User: The target is an XRE family transcriptional regulator: MSIKAKTKGFIKIKGINLTSYATLKGTSKSNLHQKIIKDKIYLKDLVELCSEYNCRVSIIDNRTDKELVSYNEYDINPAMDPADKEQQ

The starting antibody Fv, numbered sequentially along each chain, is: VH: EVQLVESGAEVKKPGASVKVSCKASGYTFIYPTIHWVRQAPGQRLEWMGWIKPKTGSTKYSQKFQDRVTITRDTSASTAYMELSSLRSEDTAIYYCARERAPGRRLTGGSNSGALLYWGQGTLVTVSS VL: QSALTQPASVSGSPGQSITISCTGTSSDILNGYGVSWFQQHPGKAPKLMLYDVSKRPSGVSSRFSGSKSGNTASLTISGLQAEDEADYYCSSYTITDKWVFGGGTKLTVL

Predicted complex (target, then binder):
């Protein structure tokens, strides 16, 4: 299964309306679809998409199955600072 | 200190609409998702929907989707829930609640169902 | 949307441990959807006690613990105290970011 097929699969699983998301990004559905087809969805783009739909991008160690790092919208937007102190 | 302060109690007639406000303070308003949850007297909690304040994106419960509208005003750090075509069974306390914010961390953690901060509740009474 | 099933009531004596169950379908619980638990005293807003099955927010006593097995999540309260007498709700979410609450459980402390 290709990277573009997995990206389309994620969109389908989350029930993402591409027209709605394209509007949020200030672009067209057609333009967004072309980025997917042409493998022009980079890490920043994926993190932004995931964040809008309550997901994050993670690096998982294959041997331990442990999340080593993850990326969310806070990592992209330097004006966002810092996490609320309700965390343990 | 994070606070969610809701507008005052309302009395409405059947067929009217009500718009409840939820003013947030003590954090960066645009990032954590805000939910609306109601509770009729003696009844269970009911999820109505959420809004992402940054984008205005919403999701609604199937039960309420034809009558509820959730909006926000980012300059006022305020979310709104409007319920139209009110019936007597819409008499309830309406809460806003904010999700836990993951922030900038090495590992993310889950926001699932983590409604950490709640407004005080707004009683809406629908009487004939 | 699916409702989560909780017992209507549970009771215990001070110092005992009690467990409240929250049962849904595999799409609600088994597929790794996070489960949260809320405590609600009369006349007050709900308070988050647990999230992501077993994680406690800051300020919540370690007497509150959570687990999941199959389609059932559980809240366990050890060292039961009079102040624990309240209504308890579980919640979960769908893969498309819709939420559902359980019917609630009234905990009585004898």
């Amino acid at each position: 299964m290709s990277i573009k097929a997995k990206t389309k699969g994620f969109i389908k699983i989350k029930g993402i309306n591409l027209t709605s998301y394209a509007t949020l990004k200030g672009t067209s559905k057609s333009n967004l679809h072309q980025k997917i087809i042409k493998d022009k969805i980079y890490l920043k783009d994926l993190v932004e998409l995931c964040s809008e739909y309550n997901c994050r991008v993670s690096i998982i160690d294959n041997r331990t199955d442990k999340e080593l790092v993850s990326y969310n919208e806070y990592d992209i937007n330097p004006a966002m600072d810092p996490a609320d102190k309700e965390q343990q | 200190e994070v606070q969610l302060v809701e507008s005052g109690a309302e009395v409405k007639k059947p067929g009217a609409s009500v718009k409840v406000s939820c003013k947030a303070s003590g954090y960066t308003f645009i990032y954590p998702t805000i939910h609306w949850v109601r509770q009729a007297p003696g009844q269970r909690l009911e999820w109505m929907g959420w809004i992402k304040p940054k984008t205005g994106s919403t999701k609604y419960s199937q039960k309420f989707q034809d009558r509820v509208t959730i909006t926000r005003d980012t300059s006022a750090s305020t979310a709104y829930m409007e319920l139209s075509s009110l019936r007597s069974e819409d008499t309830a306390i309406y809460y806003c609640a904010r999700e836990r914010a993951p922030g900038r961390r090495l590992t993310g953690g889950s926001n699932s169902g983590a409604l950490l901060y709640w407004g005080q509740g707004t009683l809406v009474t629908v009487s004939s | 949307q699916s409702a989560l099933t909780q017992p209507a009531s549970v009771s215990g004596s001070p110092g005992q441990s009690i467990t409240i169950s929250c049962t849904g379908t595999s799409s609600d619980i088994l597929n790794g959807y996070g489960v949260s638990w809320f405590q609600q005293h009369p006349g007050k807003a709900p308070k988050l006690m647990l999230y992501d099955v077993s994680k406690r927010p800051s300020g919540v006593s370690s007497r509150f613990s959570g687990s999941k097995s199959g389609n059932t999540a559980s809240l366990t309260i050890s060292g039961l105290q009079a102040e624990d007498e309240a209504d308890y709700y579980c919640s979960s979410y769908t893969i498309t970011d819709k939420w559902v609450f359980g019917g609630g459980t009234k905990l009585t402390v004898l």

Every structure and outcome here is a computed prediction, with no measurement behind it.

The first candidate is heavy Y31K, in CDR-H1. How does it fare?

Model: Predicted affinity falls. Heavy Tyr31 lies against the target's Glu73, Tyr74 and Met80 and hydrogen-bonds to Asn77. Lysine keeps the Tyr74 contact, reaches the backbone of Glu73 and Ile76, and forms a salt bridge with Asp81, but gives up Met80 and Asn77. The new charge pair apparently cannot replace a broad aromatic ring. The starting design remains the incumbent.

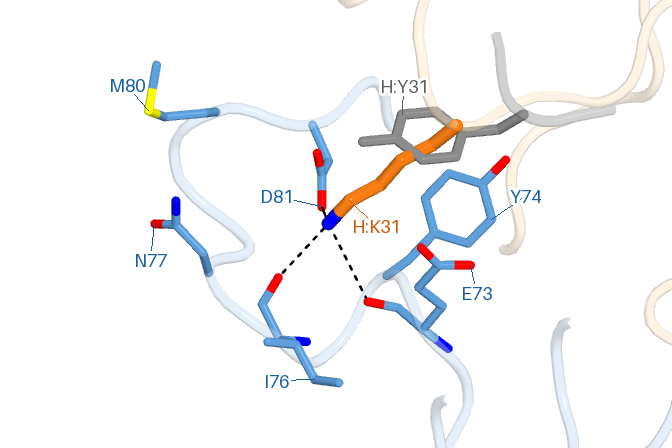
Heavy Y31K with the old side chain in gray, the new one in orange, and target residues Glu73, Tyr74, Ile76, Asn77, Met80 and Asp81 in blue. Only one of the repeated predictions is pictured each time, with dashes for its possible hydrogen bonds; only those that persist from model to model count as bonds in the text.

User: What about heavy G103K, in CDR-H3?

Model: This is a poorer predicted binder. The backbone of heavy Gly103 hydrogen-bonds to the target's Asn72. Lysine loses that bond and rests against Gln87 and Gln88 instead, while neighbouring heavy Arg104 loses its bond to the target's Tyr74 backbone. Glycine may permit a loop shape that a larger residue disturbs.

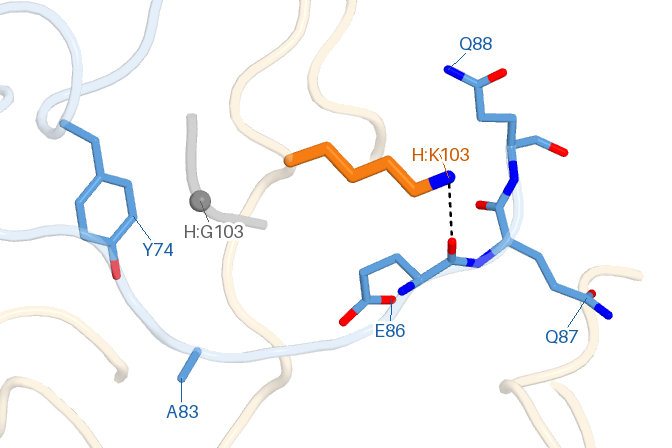
Heavy G103K with target residues Tyr74, Ala83, Glu86, Gln87 and Gln88.

User: And heavy K54E, in CDR-H2?

Model: The swap is predicted to be severely damaging. Heavy Lys54 only grazes the target's Glu73, yet with glutamate the complex has no reliable modelled arrangement. Repulsion from this acidic part of the target is plausible, though there are no dependable new contacts to support that reading.

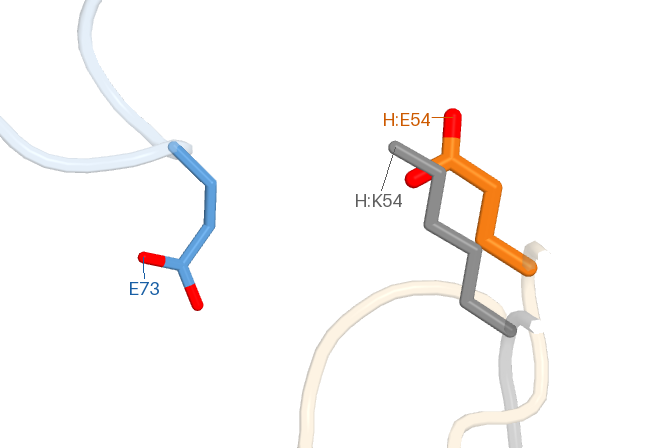
Heavy K54E with target residue Glu73.

User: What does light D97F do in CDR-L3?

Model: Predicted affinity drops steeply. Light Asp97 forms a salt bridge with the target's Lys14 and both touches and hydrogen-bonds to Asn54. With phenylalanine, the antibody cannot be placed on the target with confidence. A bulky nonpolar ring can supply neither polar interaction, which is the likely problem.

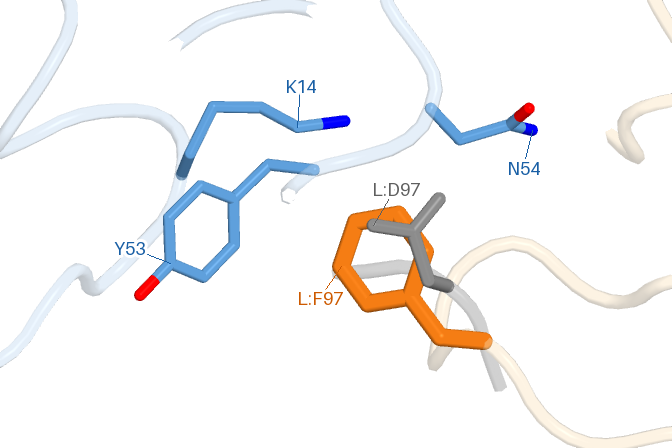
Light D97F with target residues Lys14, Tyr53 and Asn54.

User: How about light D97N at the same position?

Model: It underperforms in silico, though less severely than phenylalanine. Asparagine has nearly the shape of aspartate but no charge, and it keeps no stable contact with the target's Lys14, Asn54 or anything else. Heavy Lys52 also loses its hydrogen bond to the target's Asn54. This suggests that the negative charge holds this corner together.

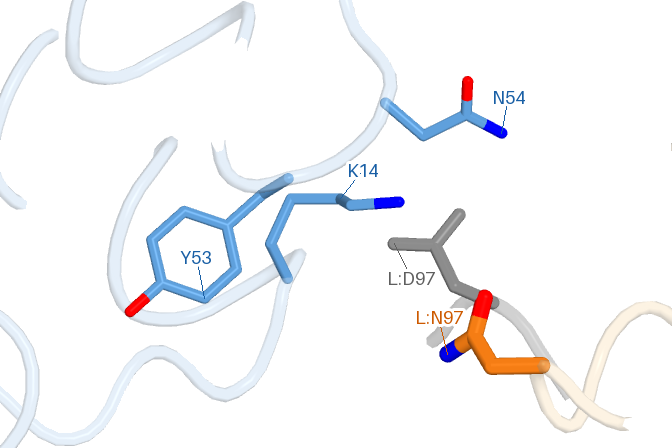
Light D97N with target residues Lys14, Tyr53 and Asn54.

User: Back in CDR-H3, what happens with heavy G103L?

Model: Predicted affinity decreases. The glycine's backbone bond to the target's Asn72 disappears, and leucine merely brushes Gln87 and Gln88. A charged and a nonpolar side chain both cost that bond, so the position probably suits glycine for its small size or backbone freedom.

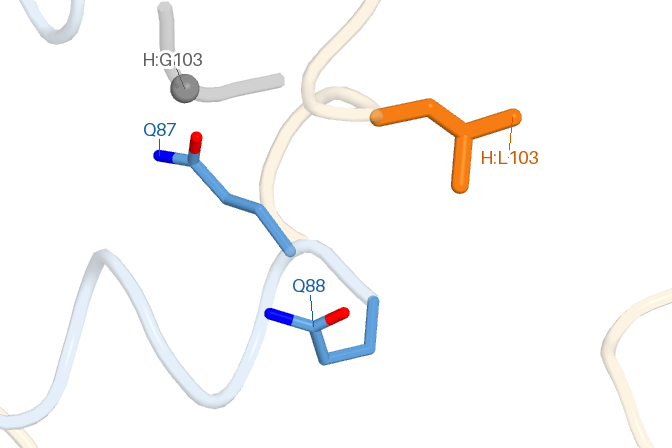
Heavy G103L, with the old binder laid onto the new pose, beside target residues Gln87 and Gln88.

User: What about heavy R105K, further along that loop?

Model: This swap is predicted to be advantageous. Heavy Arg105 rests against the target's Gln87; lysine keeps that contact and adds a hydrogen bond to the backbone of Glu86. Heavy Ala101 gains contact with the target's Ala83, and light Ile95 with its Lys14, although heavy Gly108 loses a bond to the target's Ser70. The slimmer positive side chain may fit the target's acidic tail better. This candidate becomes the incumbent.

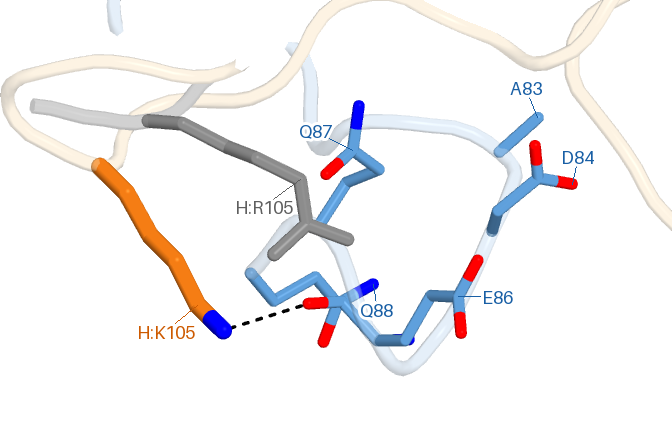
Heavy R105K with target residues Ala83, Asp84, Glu86, Gln87 and Gln88.

User: With heavy Lys105 in place, how does heavy S110E in CDR-H3 do?

Model: It is a much poorer predicted binder. Heavy Ser110 makes only a glancing contact with the target's Arg56, and glutamate, despite its complementary charge, finds no lasting partner. Heavy Arg100 loses its bond to the target's Gln87, and heavy Ala101 leaves its Ala83. The loop may shift, but the local contacts do not explain so large a loss.

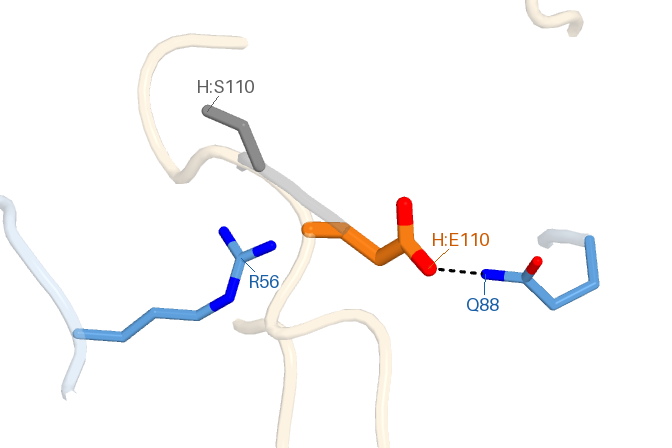
Heavy S110E with target residues Arg56 and Gln88.

User: And heavy P102E, also in CDR-H3?

Model: Predicted affinity falls sharply. Heavy Pro102 nestles against the target's Asn72 and Tyr74. Glutamate abandons both and ends up near the like-charged Glu86. Lost packing, repulsion and the removal of proline's rigidity could all contribute.

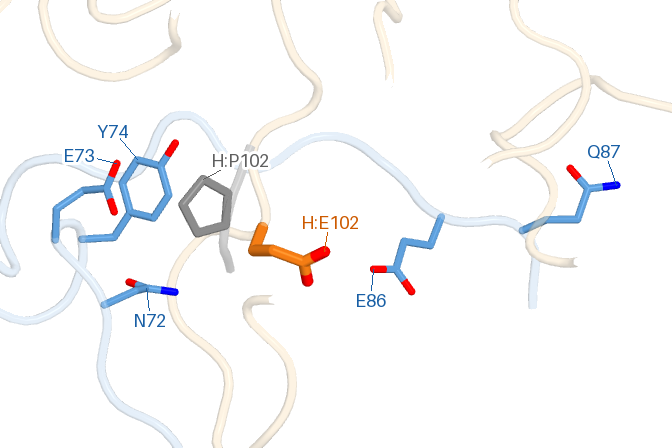
Heavy P102E with target residues Asn72, Glu73, Tyr74, Glu86 and Gln87.

User: What if heavy position 105 changes again, with K105T?

Model: The candidate underperforms badly in silico. Lysine's bond to the target's Glu86 backbone and its contact with Gln87 both vanish, and threonine holds on to nothing. Heavy Gly103 and Arg104 also lose hydrogen bonds to the target. Since both arginine and lysine reach Gln87, length and positive charge seem to matter here. The incumbent keeps lysine.

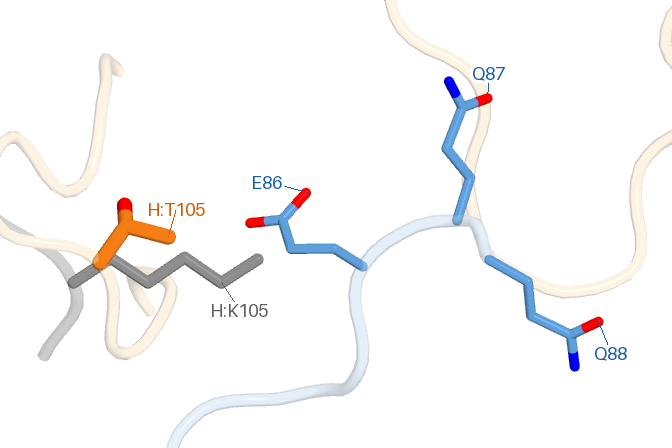
Heavy K105T with target residues Glu86, Gln87 and Gln88.

User: How does heavy T28I fare, in CDR-H1?

Model: It is predicted to be strongly damaging. Threonine and isoleucine both sit against the target's Met80, so the more hydrophobic residue finds no new partner. Farther off, heavy Ala101 loses a backbone bond to the target's Gln87, while heavy Gly108 regains one to its Ser70. These changes offer no clear reason for the size of the effect.

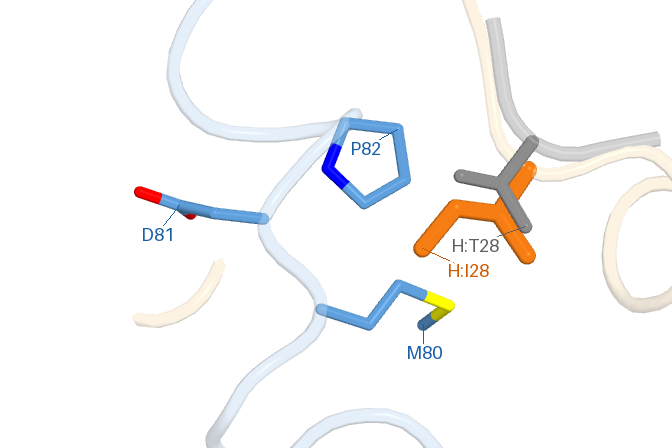
Heavy T28I with target residues Met80, Asp81 and Pro82.

User: What about heavy S57H, in CDR-H2?

Model: Predicted affinity rises. Heavy Ser57 offers just a hydrogen bond to the target's Glu52. Histidine preserves it and lays its ring against Leu24, Glu52 and Tyr53. Covering this helical surface while keeping the polar bond probably outweighs losses elsewhere, such as the bond from heavy Lys52 to the target's Ser51 backbone. The new incumbent carries both heavy R105K and S57H.

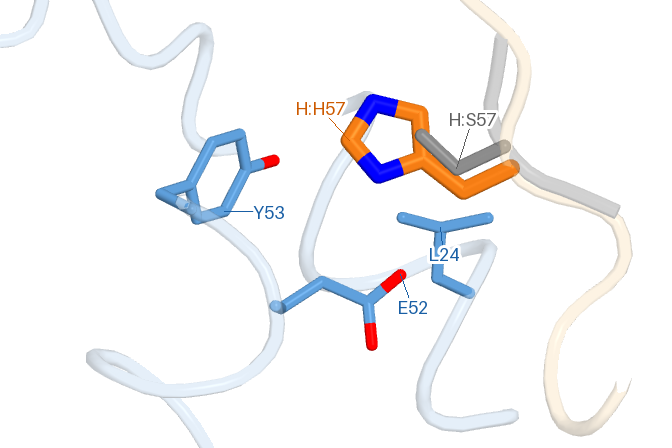
Heavy S57H with target residues Leu24, Glu52 and Tyr53.

User: On that incumbent, what does heavy K52R do in the same loop?

Model: Predicted affinity decreases greatly. Heavy Lys52 lies against the target's Glu52 and hydrogen-bonds to Asn54. Arginine forms salt bridges with Glu52 and Glu73 but drops the Asn54 bond. Heavy Ala101 and Pro102 also lose contacts with the target's Gln87 and Asn72, respectively. The bulkier group may pull the interface out of register, so extra salt bridges are no guarantee of improvement.

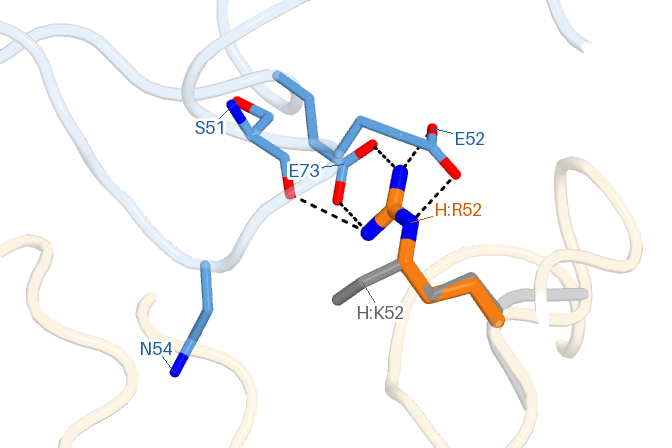
Heavy K52R with target residues Ser51, Glu52, Asn54 and Glu73.

User: And light D97L, in CDR-L3?

Model: This is a far poorer predicted binder. Leucine touches the target's Tyr53 but forfeits aspartate's interactions with Lys14 and Asn54. Light Tyr33 picks up a hydrogen bond to the target's Lys14, while heavy Lys52 again loses its bond to Asn54. Phenylalanine, asparagine and leucine all lack the negative charge, which likely explains their shared direction.

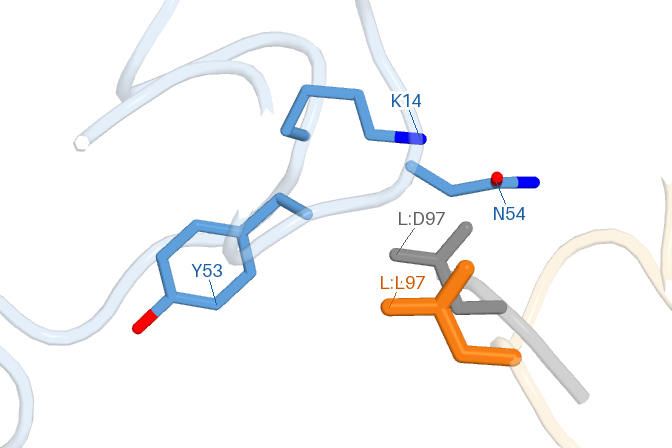
Light D97L with target residues Lys14, Tyr53 and Asn54.

User: What about heavy Y117L, at the end of CDR-H3?

Model: The swap is predicted to be tolerated, with essentially no change. Heavy Tyr117 only skims the target's Asp84, and leucine makes no persistent contact, so there is probably little to lose. The incumbent keeps tyrosine.

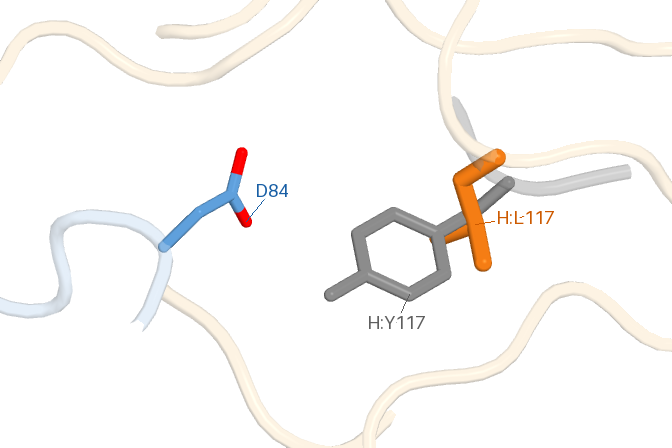
Heavy Y117L with target residue Asp84.

User: Which design is best overall?

Model: The one carrying heavy S57H and R105K. It far outperforms the starting design in silico, with a confidently predicted interface: VH: EVQLVESGAEVKKPGASVKVSCKASGYTFIYPTIHWVRQAPGQRLEWMGWIKPKTGHTKYSQKFQDRVTITRDTSASTAYMELSSLRSEDTAIYYCARERAPGRKLTGGSNSGALLYWGQGTLVTVSS VL: QSALTQPASVSGSPGQSITISCTGTSSDILNGYGVSWFQQHPGKAPKLMLYDVSKRPSGVSSRFSGSKSGNTASLTISGLQAEDEADYYCSSYTITDKWVFGGGTKLTVL

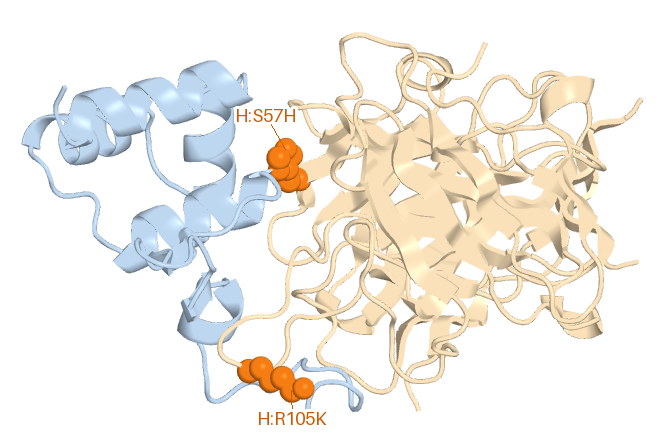
The whole final complex, with the target in pale blue, the binder in pale orange and the side chains that differ from the start as orange spheres.

User: What does this target want from a binder?

Model: Around the target's Lys14 and Asn54, the predictions favor aspartate at light 97 and lysine at heavy 52. Histidine at heavy 57 suits the nearby Leu24, Glu52 and Tyr53 by combining a ring with a hydrogen bond. Around the target's Tyr74 and Met80, they favor tyrosine at heavy 31, threonine at heavy 28 and proline at heavy 102, with glycine at heavy 103.

The target's acidic tail is met by positive side chains: heavy Arg98, Arg100 and Arg104 pair with its Asp84, Glu86 and Asp81, respectively. Heavy Leu106 and Thr107 lie along the target's strand around Val69, though none of these residues is itself swapped. Lysine is preferred at heavy 105, even though it is not among the final model's main contacts.

The predictions argue against glutamate at heavy 54, 102 or 110, neutral residues at light 97, bulk at heavy 103, a short side chain at heavy 105, and trading established packing or hydrogen bonds for new salt bridges.